The binder covered a mixed surface on prolyl tripeptidyl peptidase from Actinomycetes: a strand at the start of the target chain, the helices beside it and a few connecting loops. It was a minibinder of 93 residues, and every substitution below was made in its sequence. All structures and outcomes here were model predictions, so experiments might tell a different story.

Target sequence: MHGWVVLPEGEGPHPVVLVIHGGPYAAYGVHLFDEAQVYADAGYAVLLCNPRGAAGYGQEHGRVIKERMGTVDMHDVLDFLDGAIAAHDTIDGSRAGIMGGSYGGYLTAWTIAHEHRFQGAIVERGFLDPELFTGTSDIGTFFGEEYTGHDEETRRAQSPQAFAHQVRTPTLVVHSEDDLRCPLSQAERYHLALVRSGVETEMLVFPGEDHELSRSGRPRHRVQRFEAILDWWARHLPVDGGGR

Starting binder: MRRLSREEARARRRALRERQQEFLAEVARDFPGVDPENLNLNEVYAAKGEEAVARIAAPLAALYRPGTIIFIDLASGRIFQLDPERRRFVRIR

This is the structural model for those sequences.
């Protein structure tokens, strides 16, 4: 397992944010480092990792996690977090957050149902309920059935929605109104489940945006997204004596 | 921490797009048979090792503060840090 660390200015130790991404794109390095620098400028050590099987919707890239989402992929991100903390004494593992979008939103939501070490989480445009996804997403029959299985029990076993009652982590849910890839109903159902579990949670919905808000959305919405993310981290993962 | 002006932010985004095209062209030349639009930097390291990571450092050094970007390989225990003077990632552990 390997990945990237973007460090803030200052001596540390710094609170840490694990950012889960699932894309194999070359822009991954440049675009994601630019986003990571926003969080690092606010005083966070940023961990960027790409777990096994997270390489998109292709058969070869996703084969490791086919019908087994939330297994090796979750272990990979947690192993990277632990390895980074051990490798760099400027990273404060006792102040840790987790976030991700799309598949990274899936893995964020899955991980916080089974791991309680994080002080906060942000689930963006996530794939959260495989059972509902098949009938509602523009890729539902191909992705939902091929990756999470054809039978209800197999899909439920991989469902962040089905385990949302186990979440204890304060969670921000971020979504676009017109997302046809991961429909808004995914976020709405997940947020409701968190509310019913008594977890501190907020939901932010961007009108008129789709799955690609962070990359190609309206400039005002992209700024508002960063402001909301940084406000959430300031509340749940405060920076002491370092950056902002 | 220094906040970016509006003009600085626009210039940085233009520079990022230009660097992205240069990065993709360099990858396509240096890694034949790899689809540059689907390239994963972690896969570049796995396929080509430390030298491949070093080759991506020049576009990164132009865009980010050197020394703030670290690459960790857990399997080997190796840690690499961006070196602005050498314009490459260097092993530090």
């Amino acid at each position: 397992m390997h990945g990237w660390v973007v460090l803030p200015e200052g001596e540390g130790p710094h609170p840490v944010v694990l950012v889960i991404h699932g894309g194999p794109y070359a822009a991954y390095g440049v675009h994601l480092f630019d986003e990571a620098q926003v969080y690092a400028d606010a005083g966070y050590a940023v961990l960027l990792c790409n777990p096994r099987g997270a390489a998109g919707y292709g058969q070869e890239h996703g084969r490791v996690i086919k019908e087994r989402m939330g297994t090796v992929d979750m272990h990979d991100v947690l192993d990277f977090l632990d390895g980074a903390i051990a490798a760099h004494d400027t990273i404060d593992g006792s102040r840790a957050g987790i976030m991700g979008g799309s598949y990274g939103g899936y893995l964020t939501a899955w991980t916080i149902a089974h791991e309680h070490r994080f002080q906060g989480a942000i689930v963006e445009r996530g794939f959260l309920d495989p059972e509902l996804f098949t009938g509602t997403s523009d890729i539902g029959t191909f992705f939902g059935e091929e990756y999470t299985g054809h039978d209800e029990e197999t899909r439920r076993a991989q469902s962040p929605q089905a385990f949302a009652h186990q979440v204890r982590t304060p969670t921000l849910v971020v979504h676009s109104e017109d997302d046809l890839r991961c429909p808004l109903s995914q976020a709405e159902r997940y947020h409701l489940a968190l509310v019913r579990s008594g977890v501190e949670t907020e939901m932010l919905v961007f009108p008129g945006e789709d799955h690609e808000l962070s990359r190609s959305g309206r400039p005002r919405h992209r700024v508002q997204r960063f402001e909301a993310i940084l406000d959430w981290w300031a509340r749940h993962l405060p920076v002491d004596g370092g950056g902002r | 921490m220094r906040r970016l002006s509006r003009e600085e932010a626009r210039a940085r985004r233009r520079a990022l797009r230009e660097r992205q095209q240069e990065f993709l062209a360099e990858v396509a030349r240096d890694f034949p048979g790899v689809d540059p639009e689907n390239l994963n930097l972690n896969e570049v390291y796995a396929a080509k090792g430390e030298e491949a990571v070093a080759r991506i450092a020049a576009p990164l050094a132009a865009l980010y503060r050197p020394g703030t970007i670290i690459f960790i390989d857990l399997a080997s225990g190796r840690i690499f840090q961006l070196d602005p003077e050498r314009r490459r990632f260097v092993r530090i552990r």

## Design 1: Q20F, N40M, F71T, R93M

Provided these four substitutions were present, the binder's predicted hold on the target loosened sharply. No reliable pose emerged. Binder F71 had rested against the target's H2, G3 and W4, while the other three positions made little or no contact. Losing that ring was a plausible cause, though it was not tested alone.

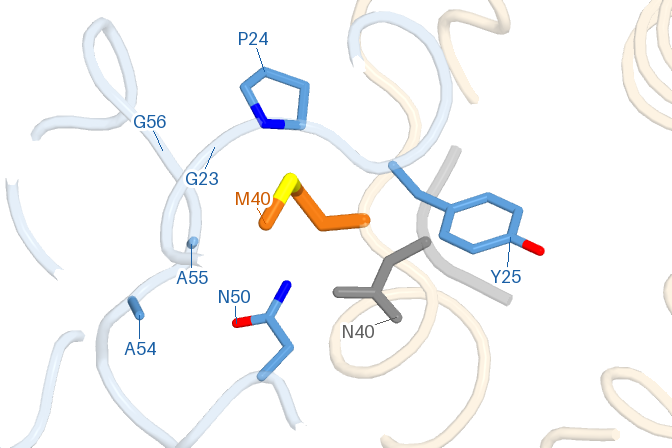
N40M near target Y25, N50 and A55, with the old side chain gray, the new one orange and target residues blue. In every panel, a dashed line is a polar contact in that particular model; the text goes by what most predictions agree on, which may be fewer bonds.

## Design 2: Y64L, I70V, F89Y, R93I

When this set entered the current lead, still the starting binder, predicted binding declined steeply. The model could not place the variant with confidence. Binder Y64 had hydrogen-bonded to the target's V30 backbone and D34, which a leucine side chain cannot do. Binder I70 had lain against target L7 and H88, and binder F89 against target W4, so several contacts were at risk together.

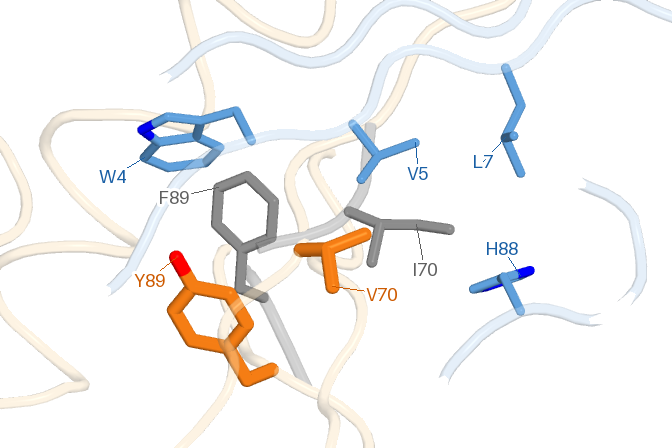
I70V and F89Y, laid onto the earlier design's pose, with target W4, V5, L7 and H88.

## Design 3: L39Y, Y45N, T68F, I72W

With these substitutions aboard, predicted affinity fell a long way, and the pose was again uncertain. Binder Y45 had leaned on target H2, while binder T68 and I72 had paired through their backbones with the target strand. I72 also sat against target V5 and A84, where tryptophan may have been too bulky.

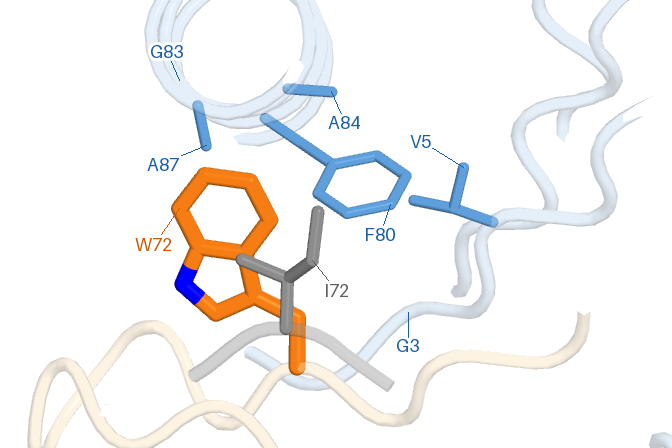
I72W among target G3, V5, F80 and A84.

## Design 4: Q20K, F23V, N40D, I72M

This variant behaved as a greatly improved binder in the predictions and became the current lead. Binder Q20 had lacked a steady partner, but K20 lay against target V30 and formed a salt bridge with D34. Binder M72 kept the old contacts with target G3, V5 and A84, and its longer, flexible side chain also reached F80. Binder V23 made no lasting contact, and D40 only grazed target A27. K20 and M72 looked the likeliest contributors, but their shares could not be separated.

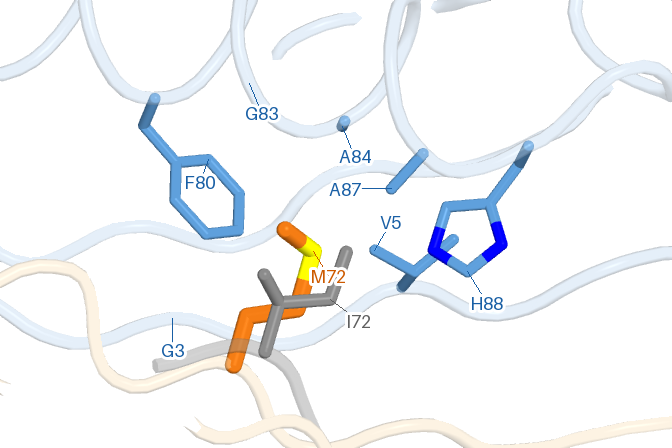
I72M among target G3, V5, F80 and A84.

## Design 5: L39D, P66K, I70A, D73P

Provided the current lead took these substitutions, its modelled grip became far weaker. Binder K66 gained a salt bridge with target D41, but A70 kept only its backbone bond to target V5, losing isoleucine's packing against V5 and H88. The bridge from binder K20 to target D34 also vanished. Proline at binder position 73 may have strained the strand as well, since it restricts the backbone.

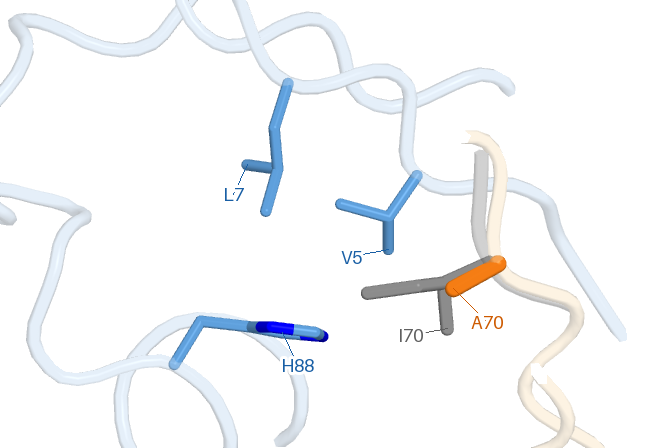
I70A beside target V5, L7 and H88.

## Design 6: A25E, D40N, A47E, P59R

When these four were introduced, computed binding declined. None of the new side chains held steady contact with the target, and binder D40 had only brushed target A27. Elsewhere, binder V53 left target W4, among other shifts. The contacts offered no clear explanation, so the effect may have been indirect.

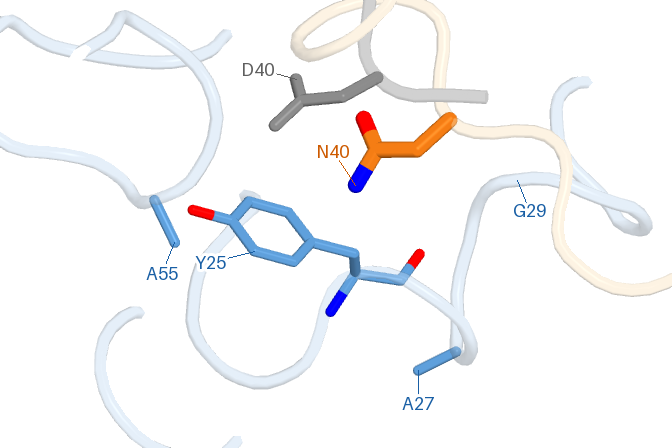
D40N near target Y25, A27 and G29.

## Design 7: L24A, D40E, Y64F, M72H

If the binder carried this group, its expected affinity dropped heavily. Binder F64 still packed against target F33, D34 and Q37, but without a hydroxyl it lost the hydrogen bonds to D34 and the V30 backbone. Binder H72 kept target G3 and F80 but gave up V5 and A84, suggesting that a polar ring suited this greasy patch poorly. Either change, or both, could have mattered.

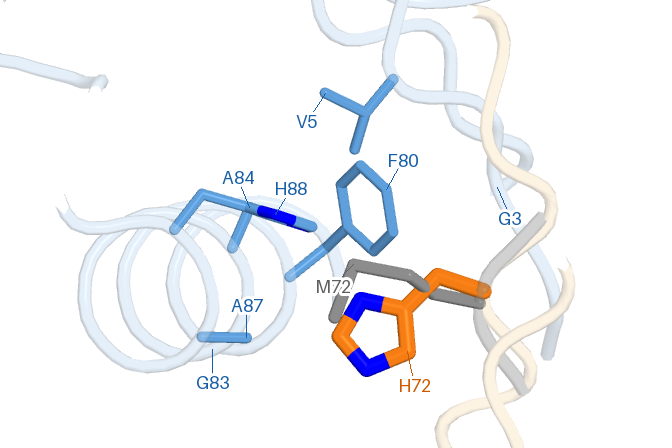
M72H among target G3, V5, F80 and A84.

## Design 8: A75E

Variant A75E came out as a severely compromised binder in the model. Binder A75 had only skimmed target M1, and glutamate found no steady partner. Farther away, binder V53 lost target W4 and binder A61 lost target F33. Nothing local explained so large a penalty.

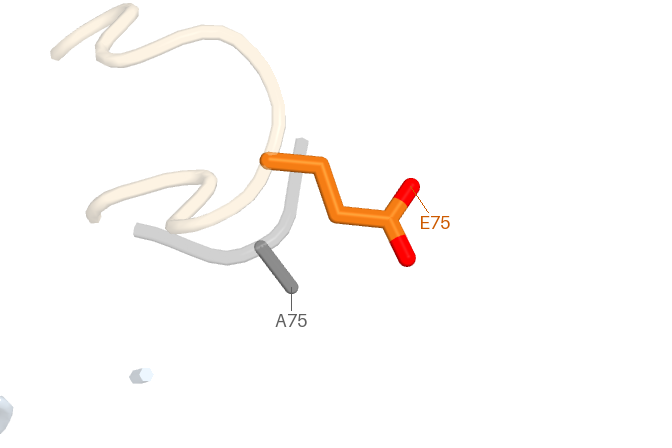
A75E, with the old binder laid onto the new pose and no target residue close enough to draw.

## Design 9: D40K

Provided D40K was present, the predicted hold stayed about the same, and the current lead was kept. The aspartate had scarcely met target A27, and lysine made no consistent contact. Tolerance of a charge reversal suggested that this loop position contributed little directly.

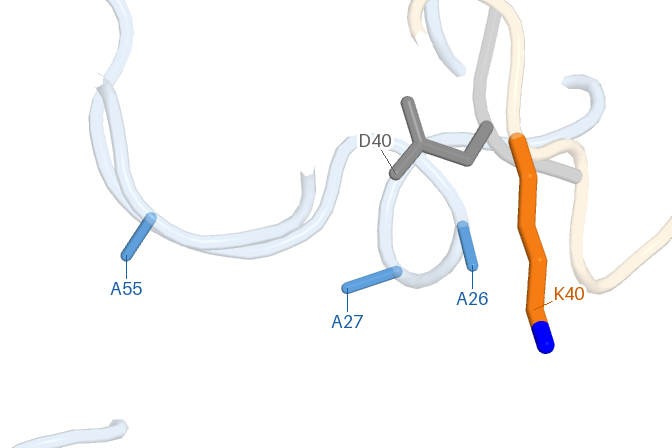
D40K near target A26, A27 and A55.

## Design 10: F71A

When F71A went into the current lead, predicted binding declined drastically. Phenylalanine had spanned target H2 and W4, whereas alanine touched only W4. Binder Y64 also lost some of its contact with the neighboring target helix. The ring apparently filled space against the target strand that a methyl group could not.

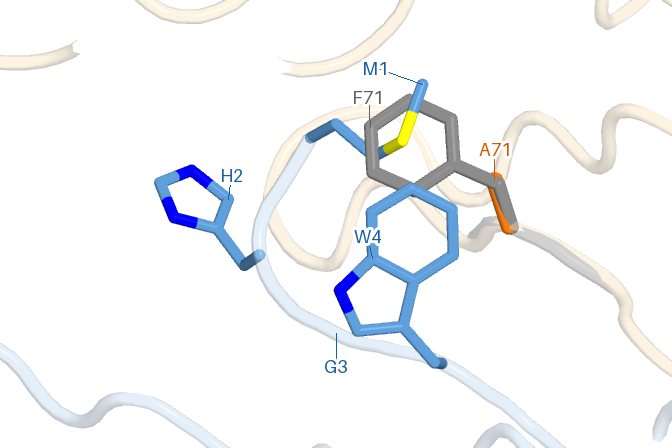
F71A beside target H2, G3 and W4.

## Design 11: K20D

With K20D on the binder, computed affinity fell steeply. Aspartate still touched target V30, but the salt bridge with target D34 was gone and the pose shifted. Putting one negative charge near another probably turned attraction into repulsion, which supported a role for the lysine.

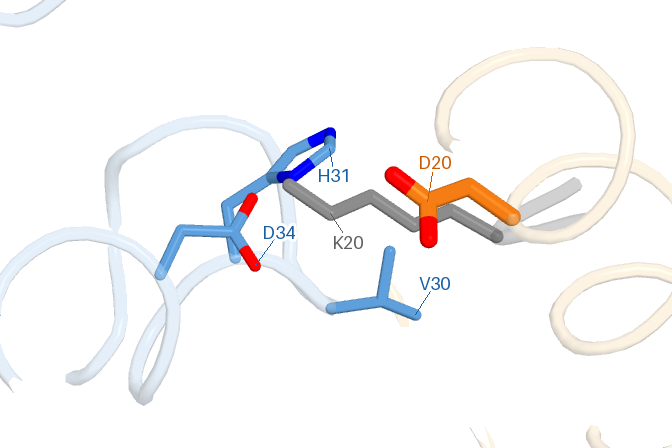
K20D beside target V30, H31 and D34.

## Design 12: A61E

Variant A61E was predicted to be a much poorer binder. The small alanine had nestled against target F33, and glutamate lost that contact, while nearby binder A57 came away from target W4. A longer, charged side chain seemed ill suited to this aromatic surface.

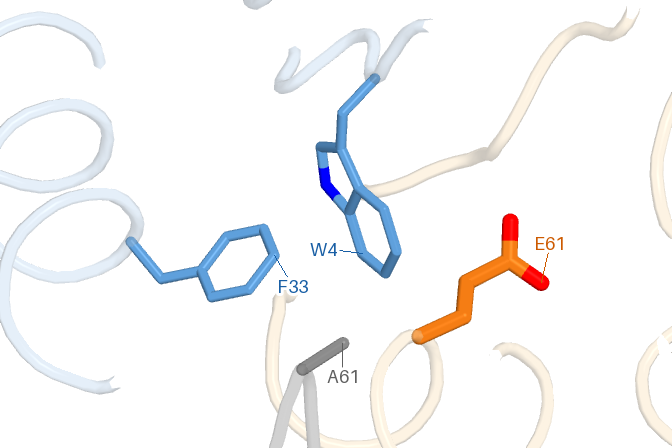
A61E near target W4 and F33.

## Design 13: F71W

Provided tryptophan replaced F71, the modelled hold loosened, though less than it had with alanine. The larger ring still met target H2 and W4, but binder V53 lost its contact with W4. The extra bulk may have disturbed the packing around that residue, making phenylalanine the closer fit.

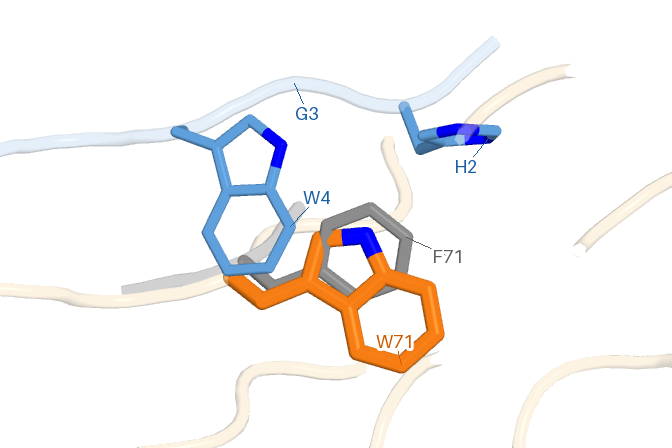
F71W beside target H2, G3 and W4.

## Design 14: T68Y

When T68Y was introduced, predicted binding held steady, and the substitution was not carried forward. Like threonine, tyrosine touched target L7 and paired with its backbone, a bond that needs no particular side chain. Some contacts elsewhere lapsed without evident cost, including the bond from binder Y64 to the target's V30 backbone, so that bond appeared dispensable.

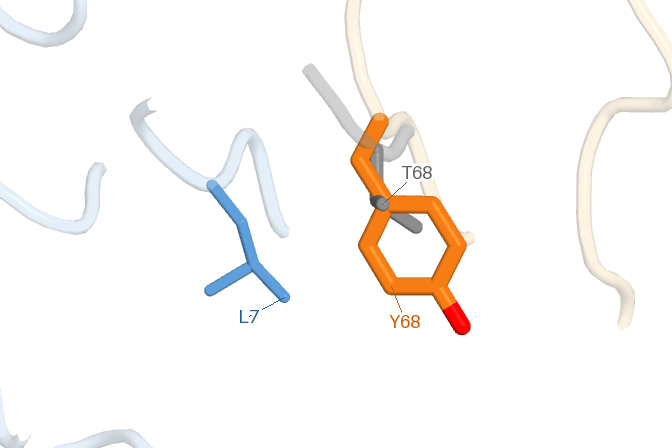
T68Y beside target L7.

## Design 15: Y45N, A61R, F71V, A75L

Where the binder carried all four, its expected affinity plunged, and no trustworthy pose was found. The set removed the binder rings that met target H2 and W4, and put a long, charged arginine where alanine had touched target F33. This echoed the single substitutions at binder positions 61 and 71, without singling out a cause.

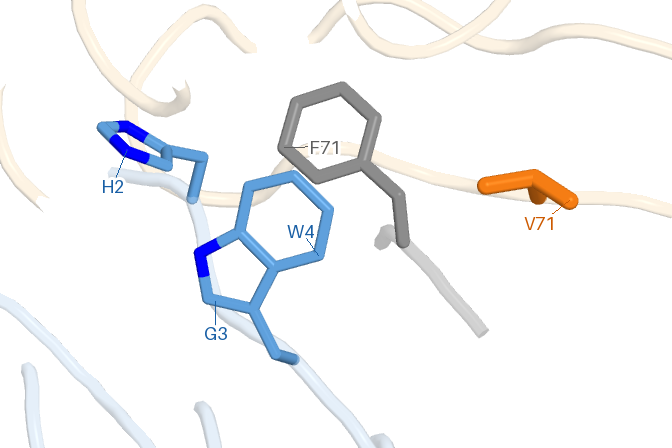
F71V, laid onto the earlier design's pose, with target H2, G3 and W4.

## Design 16: G67I

Variant G67I behaved as an improved binder in the model and became the current lead. Glycine had hardly reached target L7 and E9, whereas isoleucine packed against target V6 and Q37. Binder I69 gave up its contact with V6, and binder N42 gained a hydrogen bond to target H2. The branched side chain probably filled open space between the target's strand and helix.

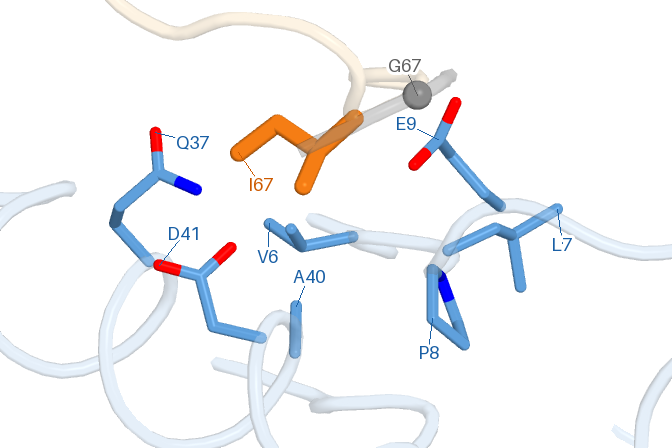
G67I among target V6, L7, E9 and Q37.

## The resulting binder

Design 16 was the best overall, carrying Q20K, F23V, N40D, G67I and I72M. It had a confidently modelled interface and was predicted to bind far better than the start.

Final sequence: MRRLSREEARARRRALRERKQEVLAEVARDFPGVDPENLDLNEVYAAKGEEAVARIAAPLAALYRPITIIFMDLASGRIFQLDPERRRFVRIR

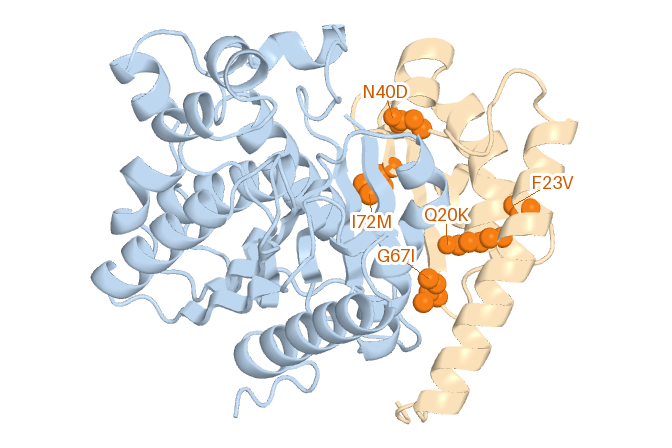
The final complex, with the target pale blue, the binder pale orange and side chains that differ from the start as orange spheres.

## What the predictions favored

The favored interface paired the backbones of binder residues 68, 70, 72 and 74 with target L7, V5, G3 and M1, with hydrophobic side chains packed alongside. Phenylalanine at binder position 71, against target H2 and W4, outperformed both alanine and tryptophan, and isoleucine at 67 suited target V6 and Q37. The best design also had binder I70 against target V5 and H88, and binder M72 against target V5, F80 and A84, although neither was tested alone.

Along the target helix, the predictions favored a positive binder residue at 20 facing D34 and a small, nonpolar one at 61 facing F33. Binder Y64 offered both a ring for packing and a hydroxyl for target D34, but it too was changed only in groups. Binder positions 40 and 68 had room for variation. The model argued against acidic side chains at binder positions 20, 61 and 75, and against shrinking or enlarging the ring at 71.